The binder covers the substrate cleft of Periweissella dihydrofolate reductase and the rim beside it, a surface where lysines and arginines surround a largely hydrophobic pocket.

The target sequence is: MIKLIWAEAHNHVIADKGDIPWKLPADQQFFKQLTLNHPIVFGRNTLLSFRGRPLPKRTNIVLSHDTKLEVPAGFTLMHSIEEVMAFAKAQNDDLYVIGGKGIYQSFMPYADELIVTEIDADISGDTQMDAIDLDTWQVVNRVVGTVDEKNIYPHIFKTYQRK

The starting design, a helical minibinder of 76 residues, is: QLSEEDREELLGILADKEPSDDFYEVQDETFEAFKKFFPGVDEDDAAEKFEDFIIDNYDPFWDKFGSKVLEWRPYQ

Structure prediction before any mutation:
């Protein structure tokens, strides 16, 4: 399956100046649990935030049209969505699309699931996802996250599937 | 999981660091120390355990380095 995973605050904010603008370690744990031992795909701008350090126990796939792009050890460069999807199919595995916004938009037509952490907070940011089209997508699972000393924002983990 | 004493030893590395220090160098130093508690574990398995360590001990890292600790889930 092709799965898009992101977290967003109010107004669909996902980032500010290339960083996630909130502290929510429960979401990082959720992300790790879902993506561990699966291929992950992301764009060149997201690659820059890795600073040469691939996520362990995941196949780290960079999608870029730039045939001259060099990627650090531990990353795999691919040049088309078709190539990435063929790789995941050959492995008989789920593919996780982890960003950024342009990569989410490119994979949206092929996505089977959207896995969205909704953070109930007003947080300023410069990057916003488009609203999910509820004529196309339906919620099939909701898990209310625990608010505690380390996780101060109310949050819900939602899974969407195509109608 | 590390013992509480081992956890406090590792987090003691942060006590000598300043917010102006390079977070990536601090992360590398902490990871090298972390690996010594898991002898015989391969690099990829140790890195995965270290990912849990960062998540479980988020506040000490965040208090010193802020949002840079989020690089284990990069978003655009």

The binder's second and third helices lie along the rim, while its fourth helix and tail reach into the cleft. All structures and binding changes described here are computational predictions rather than laboratory observations. Each round mutates the current lead, the best design up to that point.

Binder Glu48, in the third helix, forms salt bridges with target Lys32 and Lys57, while binder Tyr58 hydrogen-bonds to target Gln28. What does E48F+Y58F do?

Predicted affinity falls, and the starting design stays. Binder Phe48 still lies against both lysines but cannot pair with their charges, and Phe58 loses contact with target Gln28. Packing probably fails to repay the lost polar interactions, though either mutation could be responsible.

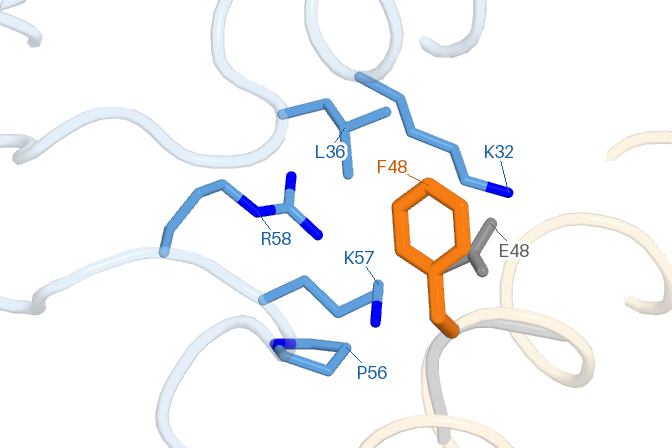
E48F is shown with the old side chain gray, the new one orange, and target Lys32, Leu36, Pro56, Lys57 and Arg58 blue. Only one of the repeated predictions is pictured each time, with dashes for its possible hydrogen bonds; the text follows the consensus of the predictions, so the two can differ.

Binder Ile55, in the third helix, rests on target Gln28 and Gln29, and the tail's Arg73 pairs with target Asp27 and touches Phe31. How does I55V+R73V fare?

It is expected to be a weaker binder and is dropped. Both valines only graze the target, so the cost may lie in thinner packing, the missing salt bridge, or both.

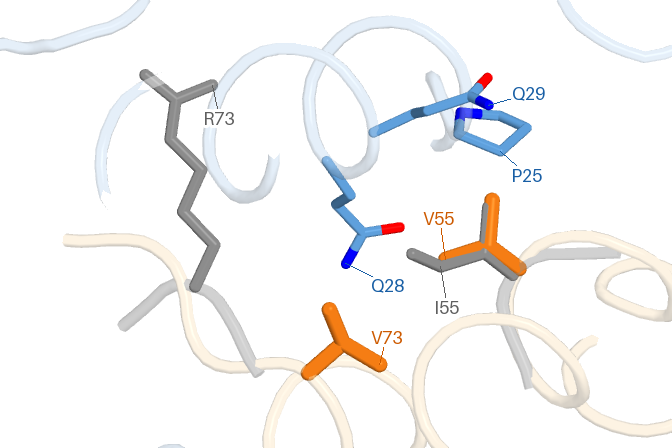
I55V+R73V appears near target Pro25, Gln28 and Gln29, with the old binder overlaid on the new pose.

Binder Glu51, in the third helix, forms a salt bridge with target Arg58, and Leu70, in the fourth, touches target Ile20. What follows from E51R+L70I?

The variant is far less likely to bind, by the model, and is discarded. It has no reliable placement from which to read contacts. Repulsion between the new arginine and target Arg58 is plausible, but L70I may contribute.

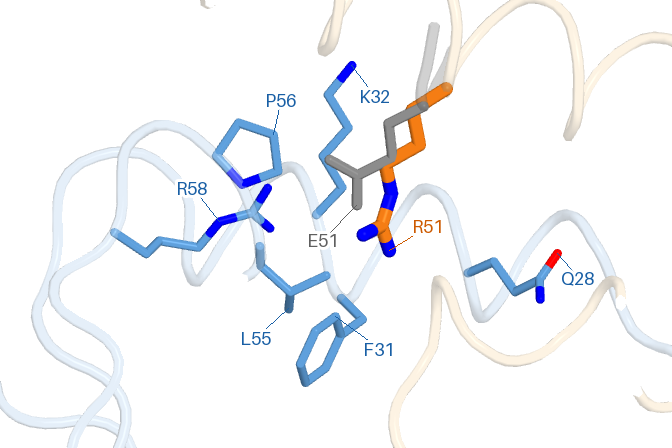
E51R is drawn among target residues including Phe31, Lys32 and Arg58.

Binder Trp62, in the third helix, leans on target Lys23, and binder Arg73 pairs with target Asp27. What happens with W62L+R73V?

Predicted affinity holds about steady, leaving the current lead in place. Leucine keeps the lysine contact, while valine again gives up the salt bridge. This points to I55V as the earlier liability, unless W62L or a new hydrogen bond from binder Asp52 to target Gln29 compensates here.

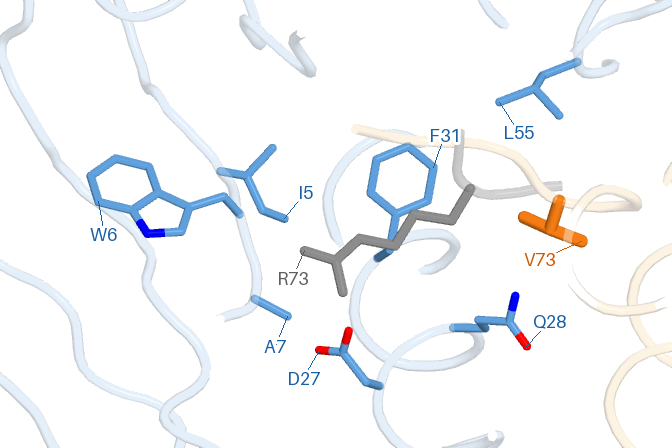
R73V is shown with target residues including Asp27, Gln28 and Phe31.

In the binder's third helix, Pro60 makes no lasting target contact, and Trp62 meets target Lys23. What is the effect of P60K+W62Y?

The variant is about as likely to bind, by the model, and is not kept. Binder Lys60 finds no steady partner, and Tyr62 takes over the lysine contact, which apparently does not require tryptophan.

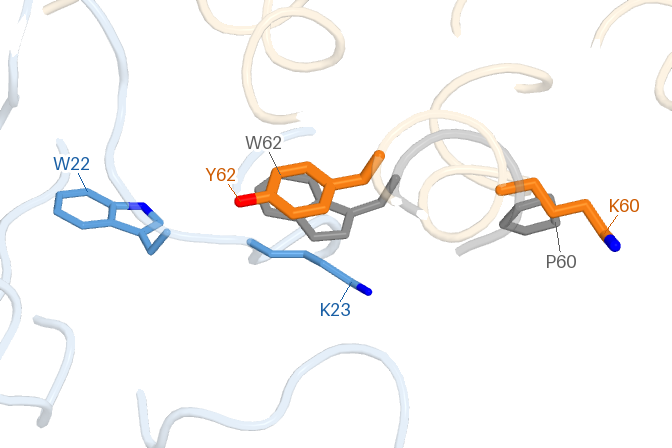
P60K+W62Y appears with target Trp22 and Lys23.

Binder Asp28, in the second helix, and Asp45, in the third, form salt bridges with target Arg53 and Lys57, respectively. Where does D28Y+D45N lead?

It is expected to reduce affinity sharply, so the starting design remains. The binder's position becomes too uncertain to assign contacts. Both mutations remove a negative charge facing the basic rim, suggesting that this attraction helps seat the binder.

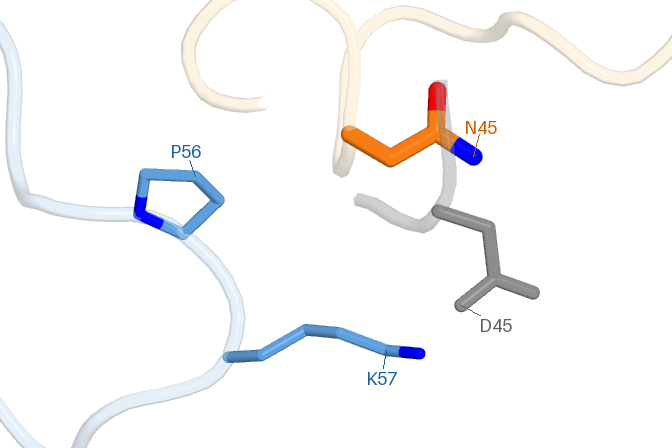
D45N is shown beside target Pro56 and Lys57, with the variant overlaid on the earlier design's pose.

Binder Asp44, in the third helix, touches target Pro56 and hydrogen-bonds to the backbone of Lys57, while binder Leu70 rests against target Ile20. What comes of D44E+L70N?

Predicted affinity rises greatly, and this becomes the current lead. Binder Glu44 keeps the aspartate's contacts. Binder Asn70 still touches target Ile20 and adds hydrogen bonds to the backbone of Ile20 and Trp22, and to Gln28. An amide can satisfy backbone groups that leucine cannot, a likely source of the gain, although the mutations arrive together.

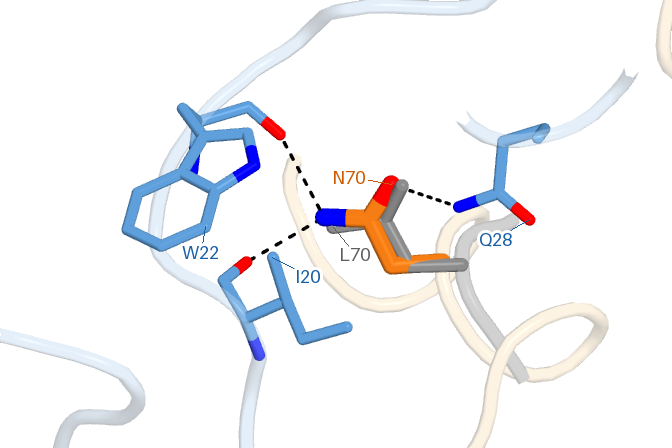
L70N is drawn with target Ile20, Trp22 and Gln28.

In the binder's second helix, Tyr24 lies against target Arg51 and Arg53, hydrogen-bonding to the former's backbone, while binder Gln27 just brushes Arg53. How does Y24H+Q27A compare?

It is expected to be a stronger binder, and both mutations are carried forward. Binder His24 stays against target Arg51 and hydrogen-bonds to Arg53, while the alanine has no steady contact. The smaller ring may fit the arginines better, but its share of the gain is unresolved.

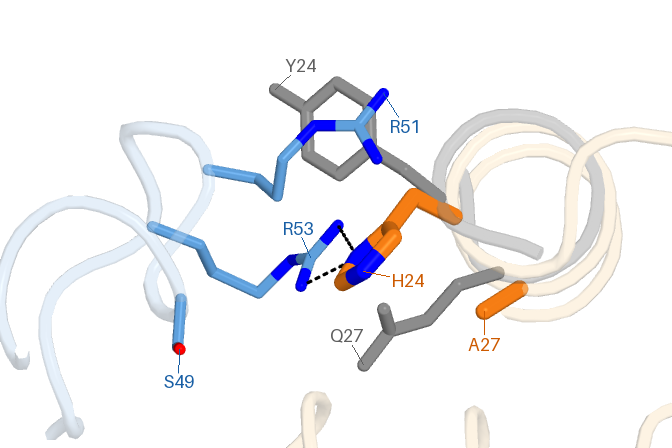
Y24H+Q27A appears near target Ser49, Arg51 and Arg53.

Binder Asp22, in a loop, pairs with target Arg51. The current lead's terminal Gln76 nestles against target Trp6 and Ile20 and hydrogen-bonds to the backbone of Ala7, Ile14 and Ile98. What does D22V+Q76E bring?

Predicted affinity falls steeply, and the pair is rejected. The binder shifts, and neither new residue holds a contact. Valine cannot form the salt bridge, and glutamate is probably costly to bury where a neutral amide can donate hydrogen bonds.

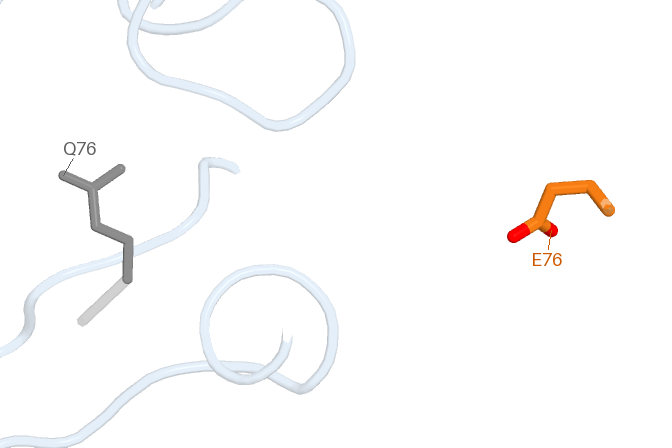
Q76E is shown with the old binder overlaid on the new pose and no target residue near enough to draw.

Binder Asp56, in the third helix, makes a backbone hydrogen bond with target Lys150, and Trp72, in the fourth, now touches target Arg53. What about D56N+W72F?

It is expected to leave affinity much the same and is not adopted. The asparagine scarcely reaches target Lys150, while phenylalanine preserves the Arg53 contact. The hydrogen bond seems dispensable, and the smaller aromatic ring adequate.

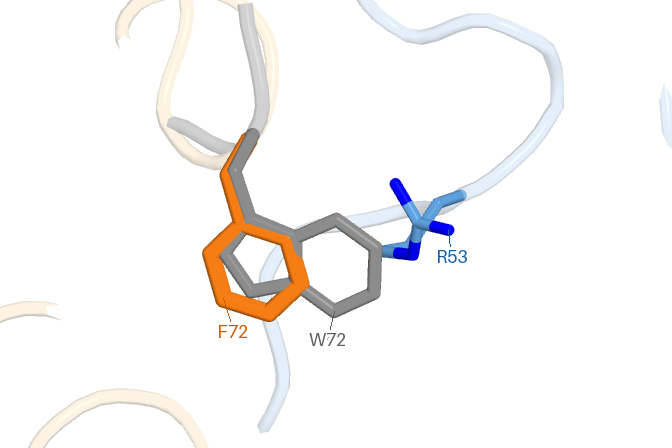
W72F is drawn beside target Arg53.

Binder Glu44 hydrogen-bonds to the backbone of target Lys57, and binder Gln76 to that of target Ala7 and Ile14. How does E44W+Q76L turn out?

The variant is less likely to bind, by the model, so the current lead stands. Tryptophan lies against target Pro54, Pro56 and Lys57 without the hydrogen bond, and leucine moves over to target Ala15, Gly18 and Gly100. Hydrophobic contact seems a poor substitute for polar bonding at one or both sites.

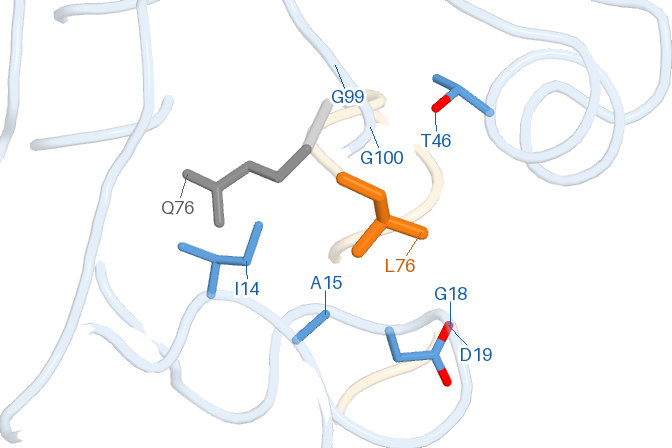
Q76L appears among target residues including Ala15, Gly18 and Gly100.

Binder Tyr58 covers target Lys23, Pro25 and Gln28, while binder Ser67, in the fourth helix, skims target Asp19 and Ile20. What results from Y58L+S67P?

Predicted affinity hardly moves, and neither mutation is retained. Leucine keeps target Lys23 and Pro25 but loses Gln28, and proline settles against Asp19. Small gains and losses may cancel, the gains including a salt bridge from binder Arg73 to target Asp27.

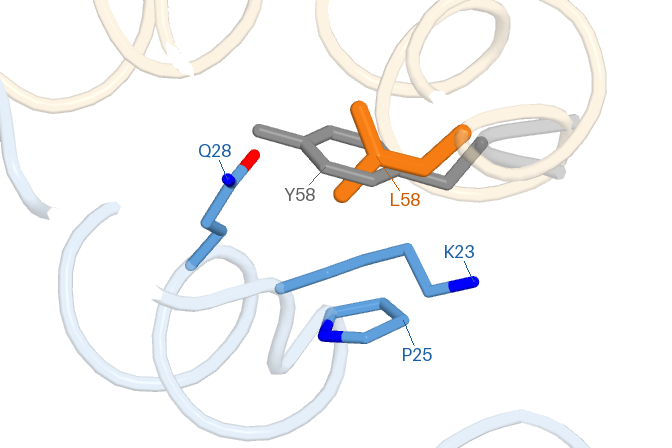
Y58L is shown with target Lys23, Pro25 and Gln28.

Binder Glu8, in the first helix, and Asp63, in the third, have no regular target partners. What does E8Q+D63E do?

It is expected to be a similarly strong binder, and the current lead is unchanged. Neither replacement engages the target, which probably explains why these mild mutations matter so little.

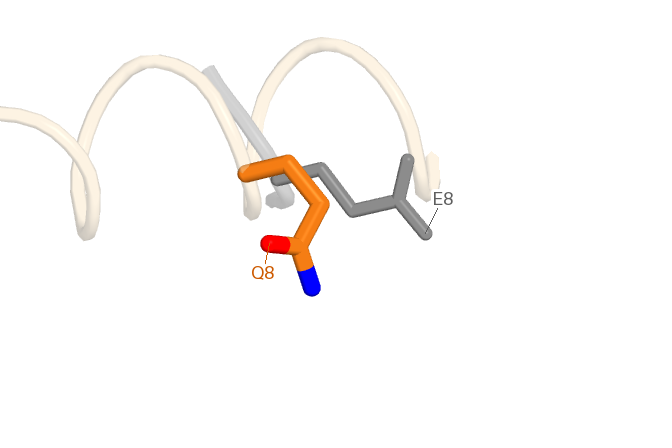
E8Q is shown with no target residue within drawing range.

Binder His24 hydrogen-bonds to target Arg53, and binder Glu44 to the backbone of target Lys57. How does the design respond to H24W+E44Y?

The pair is expected to reduce affinity and is set aside. Tryptophan touches target Arg51 and Arg53 without the hydrogen bond, and tyrosine makes only glancing contact with Pro56 and Lys57. The larger rings apparently do not make up for the polar interactions they displace.

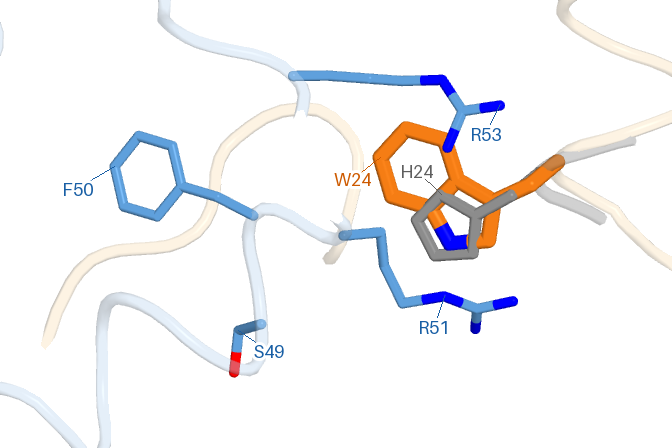
H24W is drawn near target Ser49, Phe50, Arg51 and Arg53.

Binder His24 contacts target Arg51 and Arg53, while binder Asn70 bonds to the backbone of target Ile20 and Trp22. What happens with H24D+N70A?

This is expected to be a much weaker binder and goes no further. Aspartate gains salt bridges with both arginines, while alanine still touches target Ile20 but loses the backbone hydrogen bonds. That loss may outweigh the new charge pairing, although a cost from H24D cannot be excluded.

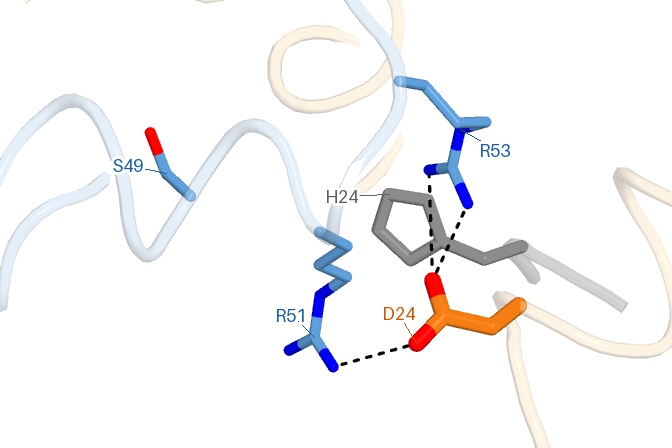
H24D appears with target Ser49, Arg51 and Arg53.

Binder Asp45 and Glu51 pair with target Lys57 and Arg58, respectively. What is the effect of D45A+E51H?

Predicted affinity falls a long way, and the current lead stays. Both salt bridges vanish: alanine hardly reaches target Lys57, and histidine simply rests on Lys32 and Pro56. As in earlier rounds at these positions, removing negative charge opposite the rim is the likely problem.

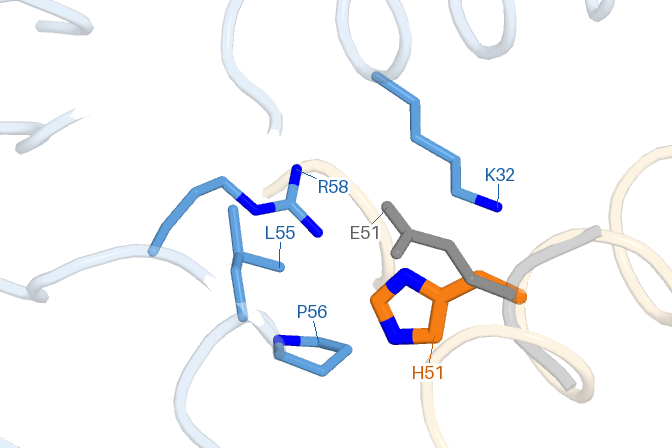
E51H is shown among target Lys32, Leu55, Pro56 and Arg58.

Binder Glu44 contacts target Pro56 and Lys57, while binder Glu71, in the fourth helix, sits near the like charge of target Asp19. How does E44D+E71K fare?

By the model it is about equally likely to bind, and it is not taken up. Aspartate keeps the glutamate's contacts, and lysine forms a salt bridge with target Asp19. The contacts do not explain why this brings no gain. Unless the mutations offset each other, either acid serves at binder position 44, which points to L70N for the earlier large improvement.

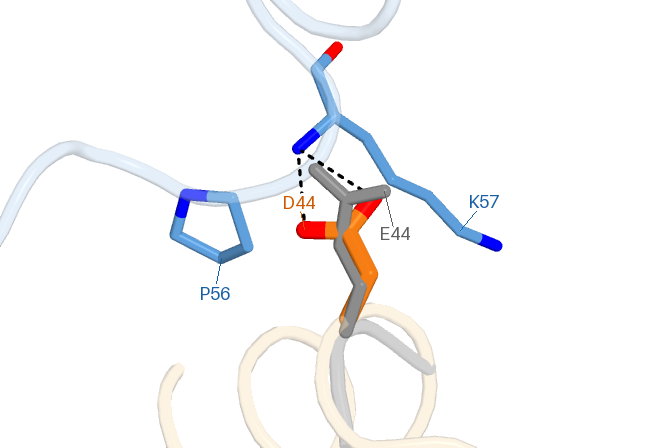
E44D is drawn beside target Pro56 and Lys57.

The best design overall carries Y24H+Q27A+D44E+L70N and is expected to be a far stronger binder than the start, with a confidently predicted interface.

Its sequence is: QLSEEDREELLGILADKEPSDDFHEVADETFEAFKKFFPGVDEEDAAEKFEDFIIDNYDPFWDKFGSKVNEWRPYQ

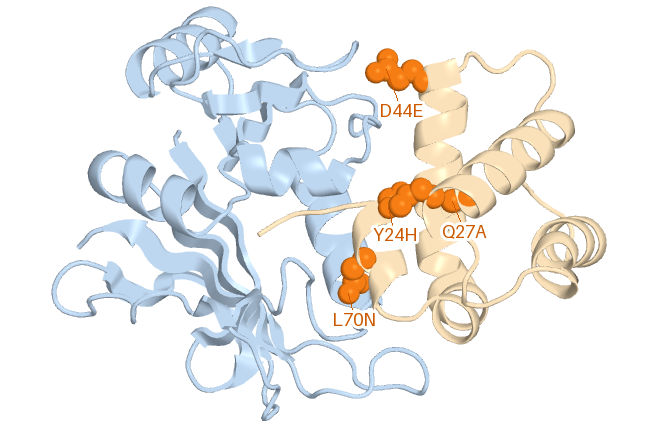
The final complex is shown with the target pale blue, the binder pale orange, and the side chains changed by Y24H+Q27A+D44E+L70N as orange spheres.

Along the target's basic rim, the predictions favor acidic partners. Binder Asp22, Asp28, Asp45 and Glu51 pair with target Arg51, Arg53, Lys57 and Arg58, respectively, and binder Glu48 spans target Lys32 and Lys57. Every round that removes one of these acids lowers predicted affinity, though always alongside another mutation.

The predictions also favor polar side chains that meet the target's backbone: asparagine at binder position 70, glutamine at 76, and either acid at 44. Histidine at 24, together with alanine at 27, suits the neighborhood of the target's arginines, and isoleucine at 55 appears worth keeping for its packing. Binder positions 58, 62 and 72 seem to accept smaller hydrophobic or aromatic side chains. The changes to avoid, by the model, are neutralizing or reversing those rim-facing acids, placing bulky aromatics at 44, and giving up the neutral amides at 70 and 76.